Designing a nanobody against a betaproteobacterial heavy metal transporter

The chemical problem at this site is holding two kinds of surface at once: a helix, where glycines and an alanine lie near lysines, and a strand, which offers backbone hydrogen bonds among mixed greasy and charged side chains. The target is a heavy metal transporter from Betaproteobacteria, possibly just one domain of it. All structures and binding outcomes here are computational estimates, and none has been measured.

Target: MVTFEVKGMTCGHCAGLITKALKDLDSAAKVTIDIEQHLVSVVPIEATVEELQEAIVEAGYTQMPMV

Starting nanobody: QVQLQESGGGLVMTGGSLRLSCAVSGRLPSNIIIAWFRQAPGKEREFVSGMWYGYGITYSADSVKDRFTISRDKTKNTVYLQMNSLKPEDTAVYYCAALQPTRGFDVDSPASFNYWGQGTQVTVSS

Predicted structure:
């Protein structure tokens, strides 16, 4: 499981775009969203952490991995 | 409160198509997610396709993404599931469900969904 802080994810529209980007990359991945804390957690099936990061950036958002 | 009513289930031949409807009533937050789940006999309820209803952004399970399409008609407060190229393994009770995002939630887990319809049976025969 990897968690990203996405400070630009402030509403449902942003969360939806990020969800779609991650699911398009790895449709079997478990995606957990917390809009209030600006957190996105992913348990990937096929994607690497780097590919997950790139998907968030391509959706138009800056991300910071959390450990 | 959100209320959900499925319709459109039935018997269809392999390779056929069917469209399910989910009539949504009650108070709808702008960020509500509406999704379809299904449960085959002896199996756990599984995610099929979901939509961020206010924004029209959709996502689908890998097993159906090339065959099923979720859509909406906001004037009727109705969400649809268009099912094409149906297979016997698509046989299940299909549920419409709603998620009100308040805290951390899993976008496709049944446990995250707060409201459920009664289900509609879809049977695909050989």
């Amino acid at each position: 499981m990897v968690t990203f802080e996405v400070k630009g994810m402030t509403c449902g529209h942003c969360a939806g775009l990020i969800t779609k980007a991650l699911k398009d990359l790895d449709s079997a991945a478990k995606v957990t969203i917390d809009i209030e804390q600006h957190l996105v957690s992913v348990v990937p099936i096929e994607a690497t952490v780097e590919e997950l990061q790139e998907a968030i950036v391509e959706a138009g958002y800056t991300q910071m991995p959390m450990v | 409160q959100v209320q959900l009513q499925e319709s459109g289930g039935g018997l269809v031949m392999t390779g056929g198509s069917l469209r399910l409807s989910c009539a949504v009533s009650g108070r709808l937050p702008s960020n509500i997610i509406i999704a379809w789940f299904r449960q085959a006999p002896g199996k756990e309820r599984e995610f099929v396709s979901g939509m961020w209803y206010g924004y029209g952004i959709t996502y689908s399970a890998d097993s159906v993404k090339d065959r099923f399409t979720i859509s909406r008609d906001k004037t009727k407060n109705t969400v649809y599931l268009q099912m094409n190229s149906l297979k016997p393994e698509d046989t299940a009770v299909y549920y419409c469900a709603a998620l009100q995002p308040t805290r951390g939630f899993d976008v496709d887990s049944p446990a995250s969904f707060n409201y459920w319809g009664q289900g509609t049976q879809v049977t695909v025969s050989s």

Numbering runs sequentially along each chain, without an antibody scheme. The binder's CDR2 loop covers the target's helix from Gly12 to Lys23, while CDR3 follows the strand from Lys30 to Asp34. Each variant is built on the template, meaning the best design so far. Swapped residues are always the binder's, and the residues they touch are the target's.

We begin with Gly104 to Lys in CDR3, where the glycine backbone hydrogen bonds to Asp34. Versus the template, it is predicted to bind about equally well. Lysine trades that bond for packing on Thr32 and Asp34, and the salt bridge to target Lys30 passes from binder Asp106 to Asp108. These exchanges may simply cancel. The template stays.

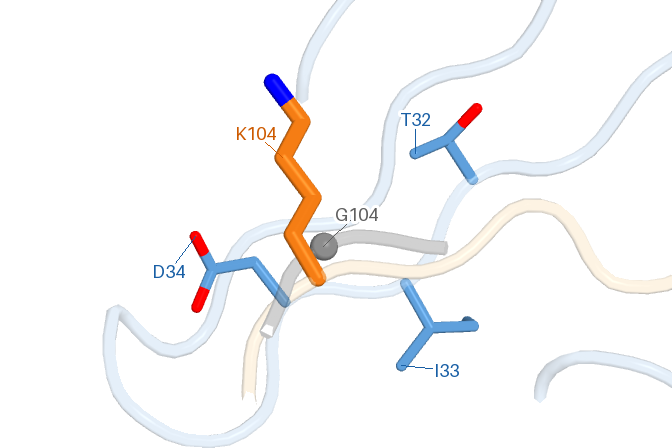
Gly104 to Lys beside target Thr32, Ile33 and Asp34, with the old side chain gray, the new one orange and target residues blue. Throughout, dashed lines are the polar contacts of just the one model drawn; the description keeps to bonds found in a majority of the models.

Next come Thr102 to Ser and Phe105 to Tyr. Thr102 has no steady contact, while Phe105 packs on Ile33 and pairs with its backbone. The computed verdict is a loss. Tyrosine keeps those contacts and adds Ile35, and serine grazes Ile33, but binder Tyr59 loses Thr19 and Lys23, and Val107 stops packing on Val31. The local gain seems to cost fit elsewhere.

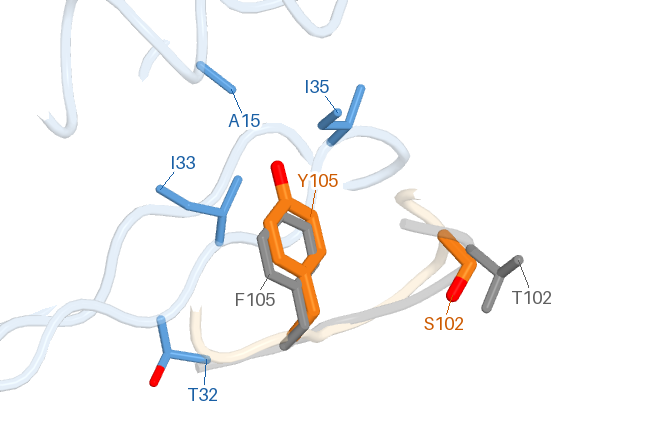
Phe105 to Tyr and Thr102 to Ser, with target Ala15, Thr32, Ile33 and Ile35.

Another variant combines Tyr55 to Leu, Thr58 to Ile and Asp108 to Glu. Tyr55 rests on Gly12 and His13, Thr58 brushes Lys20, and Asp108 forms a salt bridge with Lys23. Together they greatly weaken the predicted association, and no reliable complex emerges. Losing a flat ring or lengthening the acid could be responsible, but the swaps cannot be separated.

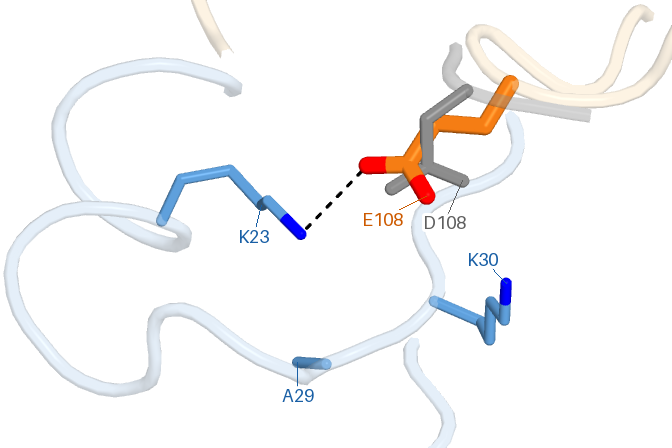
Asp108 to Glu, with target Lys23, Ala29 and Lys30.

Trp52 to Phe shrinks a CDR2 ring that lies on Gly12, Ala15 and Gly16. This variant is predicted to bind better. Phenylalanine keeps Ala15 and Gly16 and exchanges Gly12 for Thr19. Small residues leave a helix's backbone exposed to a flat ring, and the single ring probably fits this patch more comfortably. This becomes the template.

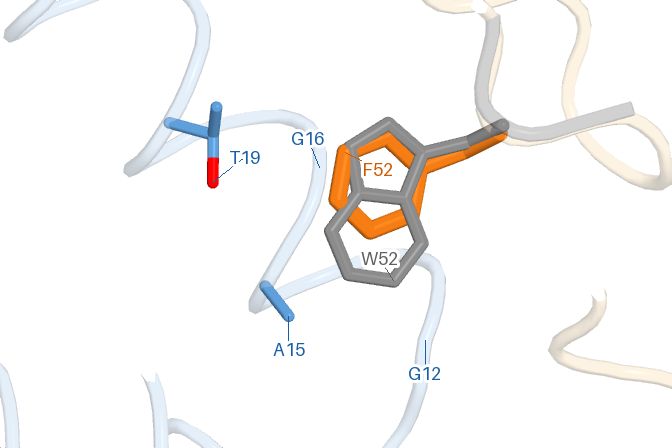
Trp52 to Phe, with target Gly12, Ala15, Gly16 and Thr19.

Val107 to Met comes paired with Asp108 to Gln. The valine packs on Thr19 and Val31 and pairs with the Val31 backbone, while the aspartate bridges to Lys23. The modelled result is a large loss, with no dependable binding position. Glutamine gives up the charge and methionine needs more room, so either could be at fault.

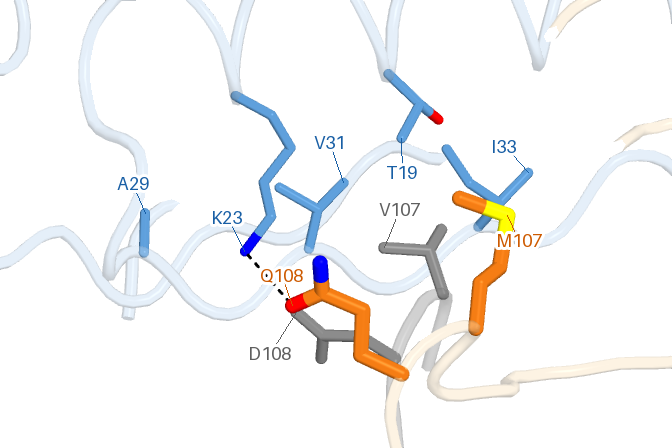
Val107 to Met and Asp108 to Gln, with target Thr19, Lys23, Val31 and Ile33.

Val107 to Ile alone adds one carbon at that same contact with Thr19 and Val31. Relative to the template, it sharply weakens the predicted association. Isoleucine keeps valine's contacts and also reaches Lys23, while binder Asp106 stops packing on Lys30. I infer a tight space between helix and strand, where even slightly more bulk disturbs the fit.

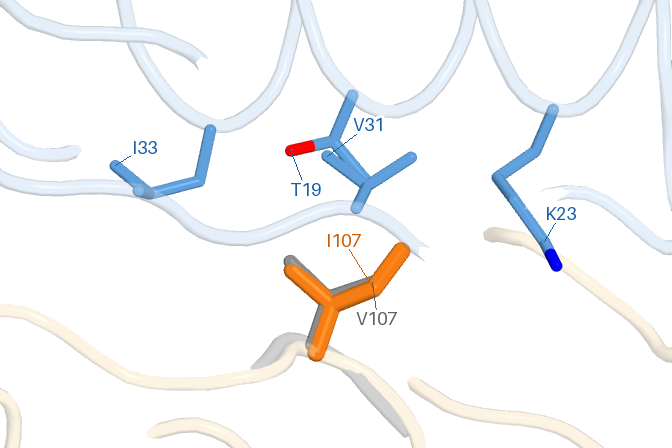
Val107 to Ile, with target Thr19, Lys23, Val31 and Ile33.

In CDR2, Ile57 to Phe and Tyr59 to Phe go in together. Ile57 touches Gly16, Leu17 and Lys20, and Tyr59 lies against Thr19 and Lys23. The pair is expected to bind far worse, and the model cannot place it with confidence. Crowding at 57 is plausible, though the missing hydroxyl at 59 could also matter.

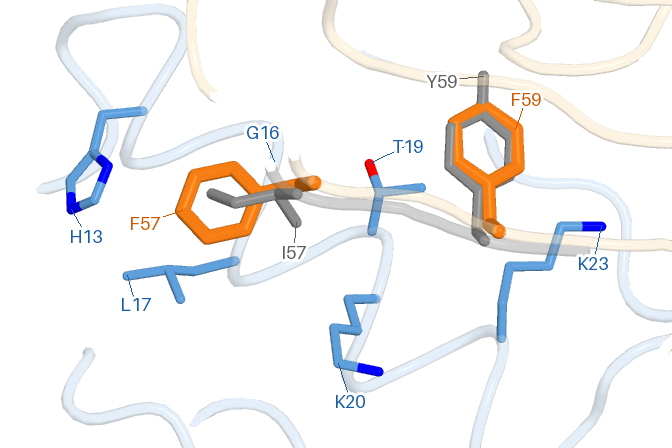
Ile57 to Phe and Tyr59 to Phe, with target Gly16, Leu17, Thr19, Lys20 and Lys23.

Now take Phe52 to Ile, Tyr55 to Thr and Pro101 to Val. The two rings cover the helix between Gly12 and Thr19, and the proline only skims Ile35. The computed verdict is a heavy loss, with no settled complex. Branched side chains may cover this shallow surface poorly, although replacing proline could also loosen CDR3.

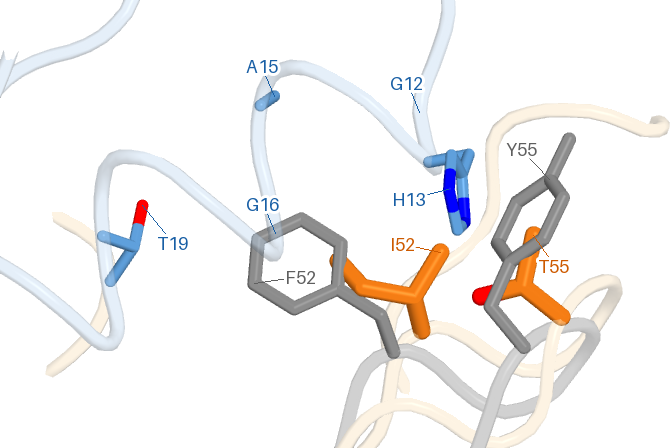
Phe52 to Ile and Tyr55 to Thr, with target Gly12, His13, Ala15, Gly16 and Thr19.

Gly104 to Leu changes the residue whose backbone bonds to Asp34. It greatly weakens the modelled association. Leucine packs on Thr32 and Asp34 without that bond, binder Arg103 picks up Glu36, and Asp106 loses its packing on Lys30. Lysine made the same local contacts at no predicted cost, so contacts alone do not explain this. Perhaps a wholly nonpolar side chain sits less easily beside the acid.

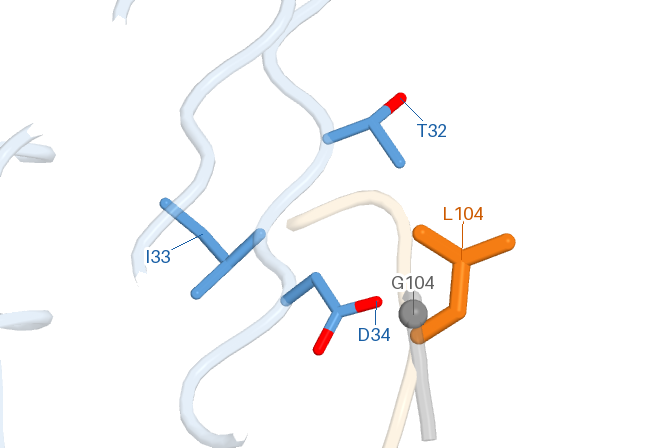
Gly104 to Leu, with target Thr32, Ile33 and Asp34.

Phe52 to Ala and Pro101 to His alter the ring on Ala15, Gly16 and Thr19 and the proline near Ile35. Versus the template, predicted binding is much worse, and no credible arrangement is found. Alanine would leave the helix patch largely uncovered, but histidine may share the blame.

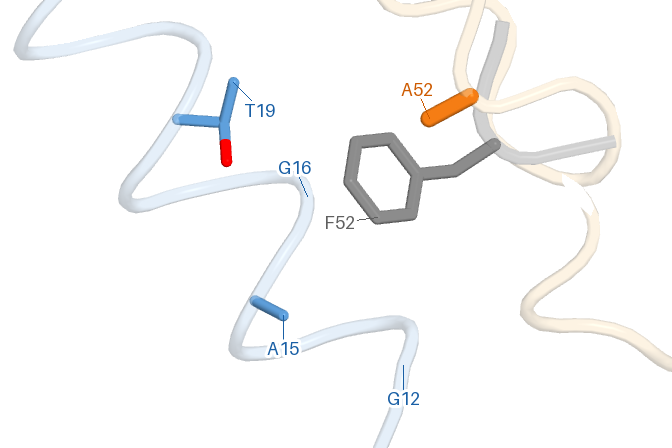
Phe52 to Ala, with target Gly12, Ala15, Gly16 and Thr19.

Thr58 to Glu puts an acid where threonine just grazes Lys20. The computed verdict is neutral. Glutamate is equally distant and forms no salt bridge, a reminder that opposite charges need suitable geometry as well as proximity. The template keeps threonine.

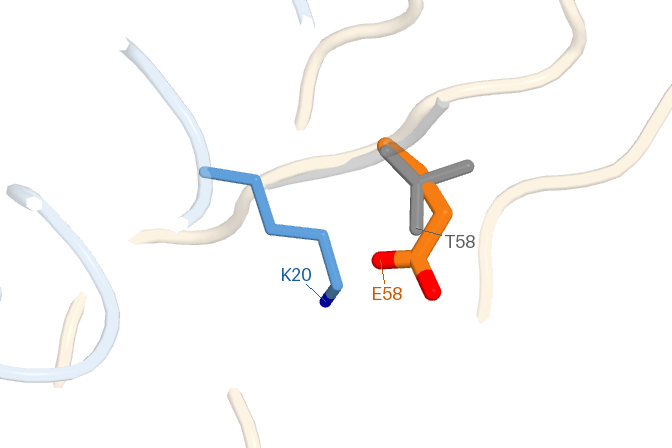
Thr58 to Glu, with target Lys20.

The next variant has Asn31 to Met, Gly104 to Arg and Phe105 to Met. Asn31, in CDR1, packs on Gly12 and bonds to its backbone, while 104 and 105 hold Asp34 and Ile33. The predicted association is far weaker. Both methionines reach Ile35 and arginine touches Thr32, but the bonds to Gly12 and Asp34 disappear, and binder Val107 loses Thr19. The added packing apparently cannot make up for this.

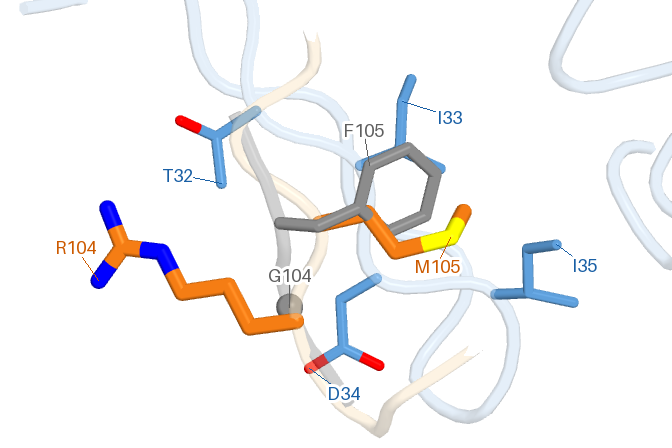
Phe105 to Met and Gly104 to Arg, with target Thr32, Ile33, Asp34 and Ile35.

Asn31 to Asp with Arg103 to Gly changes that Gly12 contact and a residue that lightly touches Ile33 and Asp34. The variant is predicted to bind better. Aspartate still packs on Gly12, here without the hydrogen bond, and glycine stays marginal, so the contacts offer no explanation. A freer loop or a more negative binder facing the target's lysines might help. Both swaps enter the template.

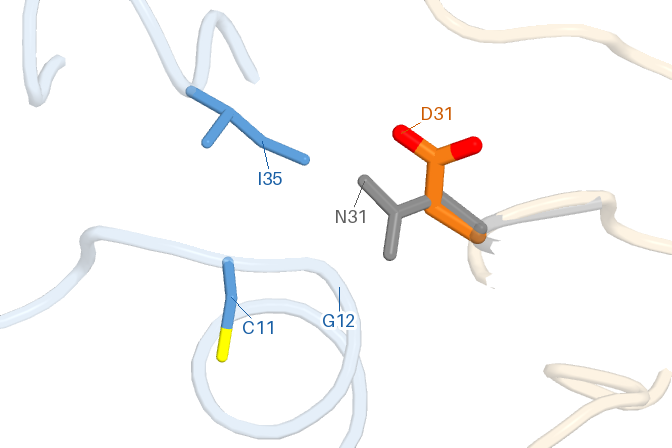
Asn31 to Asp, with target Cys11, Gly12 and Ile35.

Then come Tyr53 to Trp, Gly104 to Ile and Asp106 to Glu. Tyr53 has no steady contact, Gly104 bonds to Asp34, and Asp106 bridges to Lys30. The modelled result is neutral. Tryptophan stays clear of the target, isoleucine packs on Asp34 in place of the bond, and glutamate keeps the salt bridge and adds packing on Lys30. Gains and losses could be offsetting each other, and none of the three is kept.

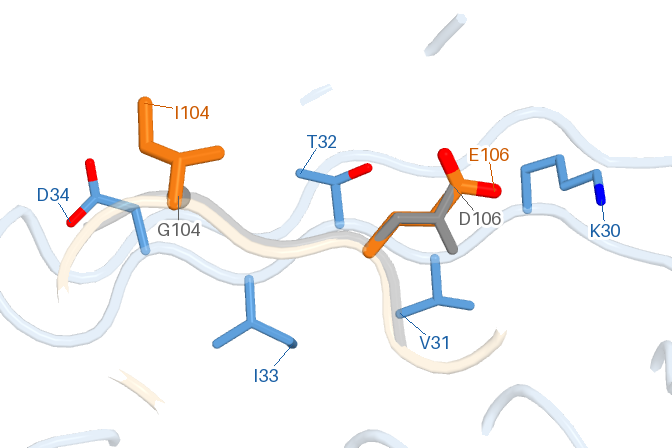
Asp106 to Glu and Gly104 to Ile, with target Lys30, Thr32 and Asp34.

Phe52 to Tyr and Gly103 to Ser each add a hydroxyl, one to the ring on Ala15, Gly16 and Thr19, the other at the fringe near Ile33 and Asp34. They leave the predicted association essentially unaltered. Tyrosine keeps the packing and hydrogen bonds to Thr19, while serine merely brushes Asp34. The new bond may only repay the cost of displacing water. The template is unchanged.

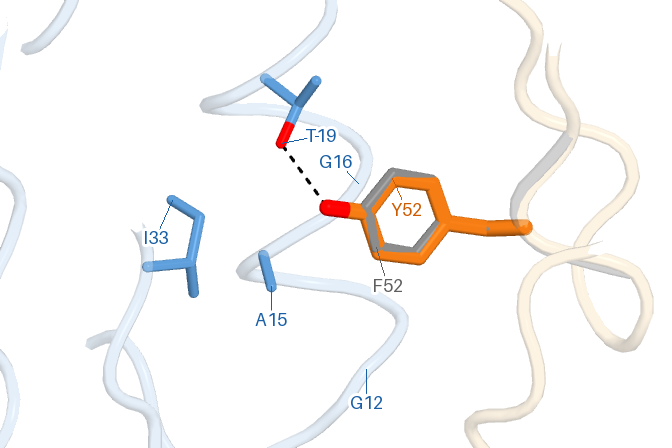
Phe52 to Tyr, with target Gly12, Ala15, Gly16, Thr19 and Ile33.

Gly54 to Ser, Gln100 to Asn and Gly104 to Thr arrive together. Of the old residues, only Gly104 has a steady contact, its backbone bond to Asp34. This variant is expected to bind better. Threonine hydrogen bonds to Asp34, binder Val107 gains Ile33, and the other two stay off the target. A small hydroxyl side chain suits a neighboring acid, but the other swaps could be shaping the loops. All three are carried forward.

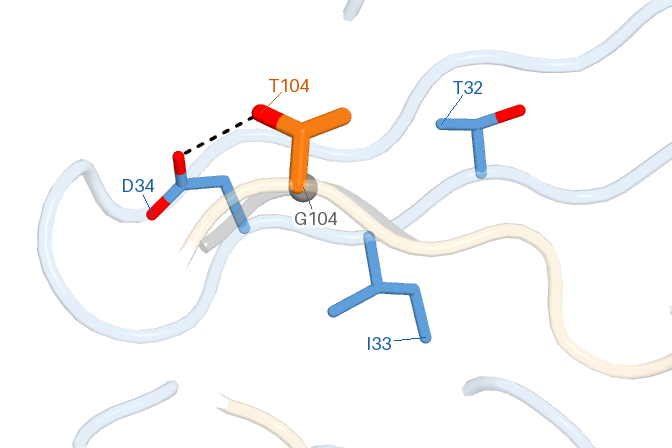
Gly104 to Thr, with target Thr32, Ile33 and Asp34.

Ile57 to Arg replaces the side chain on Gly16, Leu17 and Lys20. The computed verdict is a large loss. Arginine keeps Gly16 and Leu17 but loses Lys20, while binder Phe52 picks up Gly12. Isoleucine can lie along the hydrocarbon part of a lysine, whereas a long, positive side chain probably fits badly and is repelled.

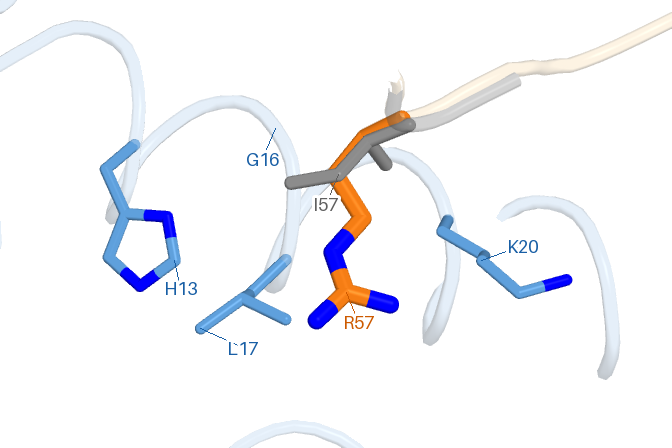
Ile57 to Arg, with target His13, Gly16, Leu17 and Lys20.

Phe52 to Arg with Gly103 to Asp changes the ring on Ala15, Gly16 and Thr19 and a glycine skirting Ile33 to Ile35. The pair severely weakens the predicted association, leaving no trustworthy complex. Arginine would bury a charge on an uncharged patch, and aspartate may repel Asp34.

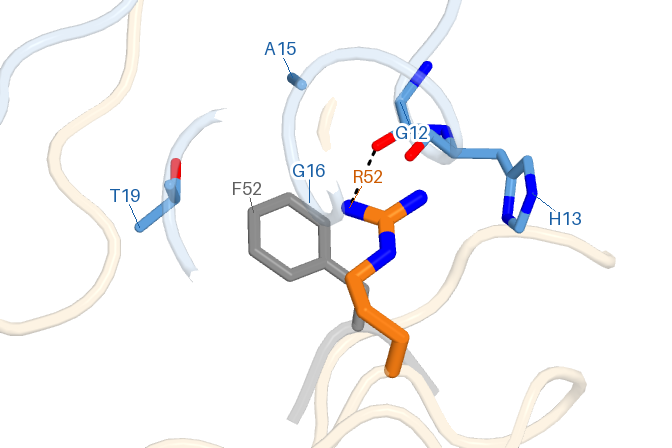
Phe52 to Arg, with target Gly12, His13, Ala15, Gly16 and Thr19.

Phe52 to Glu with Asp106 to Thr changes the same ring and the acid that bridges to Lys30 and bonds to Thr32. Predicted binding is far worse. Glutamate abandons the ring's patch for His13, and threonine keeps only the Thr32 bond. Binder Asp108 picks up Lys30 and Gly103 pairs with the Ile35 backbone, but Tyr55 loses Gly12 and Val107 loses Ile33. The interface seems to shift, though neither swap can be singled out.

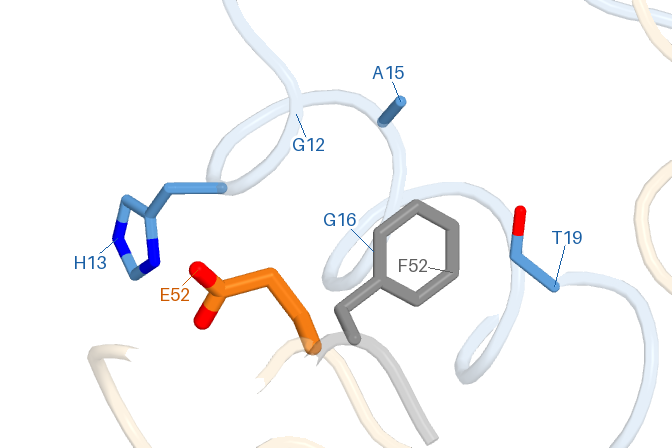
Phe52 to Glu, with target Gly12, His13, Ala15, Gly16 and Thr19.

The best design overall carries Asn31 to Asp, Trp52 to Phe, Gly54 to Ser, Gln100 to Asn, Arg103 to Gly and Gly104 to Thr. It is predicted to bind far better than the start, with a confidently modelled interface in which Asp31 does bond to the Gly12 backbone.

Final nanobody: QVQLQESGGGLVMTGGSLRLSCAVSGRLPSDIIIAWFRQAPGKEREFVSGMFYSYGITYSADSVKDRFTISRDKTKNTVYLQMNSLKPEDTAVYYCAALNPTGTFDVDSPASFNYWGQGTQVTVSS

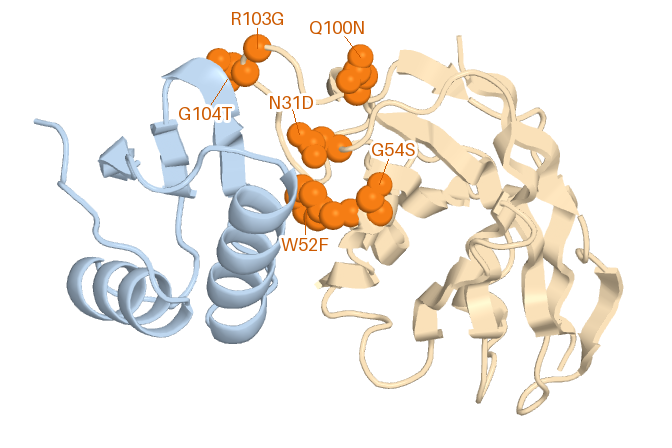
The whole final complex, with the target pale blue, the binder pale orange and side chains that differ from the start as orange spheres.

On the helix, the predictions favor a single aromatic ring at binder position 52, either Phe or apparently Tyr, over Ala15, Gly16 and Thr19. Trp52 to Phe is the only gain isolated to one swap. They also favor keeping Ile57 against Leu17 and Lys20. Tyr55 and Tyr59 complete this surface, though neither is tested alone.

Along the strand, the favored design pairs the backbones of Phe105 and Val107 with target Ile33 and Val31, with nothing larger than valine at 107. Small polar residues, Asp31 and Thr104, meet Gly12 and Asp34, and the acids at 106 and 108 meet Lys30 and Lys23. Framework Asp62 adds a bond to Ser27.

The predictions argue against Ile at 107, Arg at 57 and Leu at 104, and, on evidence from combined swaps, against losing the ring at 52 or the acids facing the lysines. Added contacts repeatedly bring no computed benefit, so the fit of each side chain appears to matter more than how much it touches.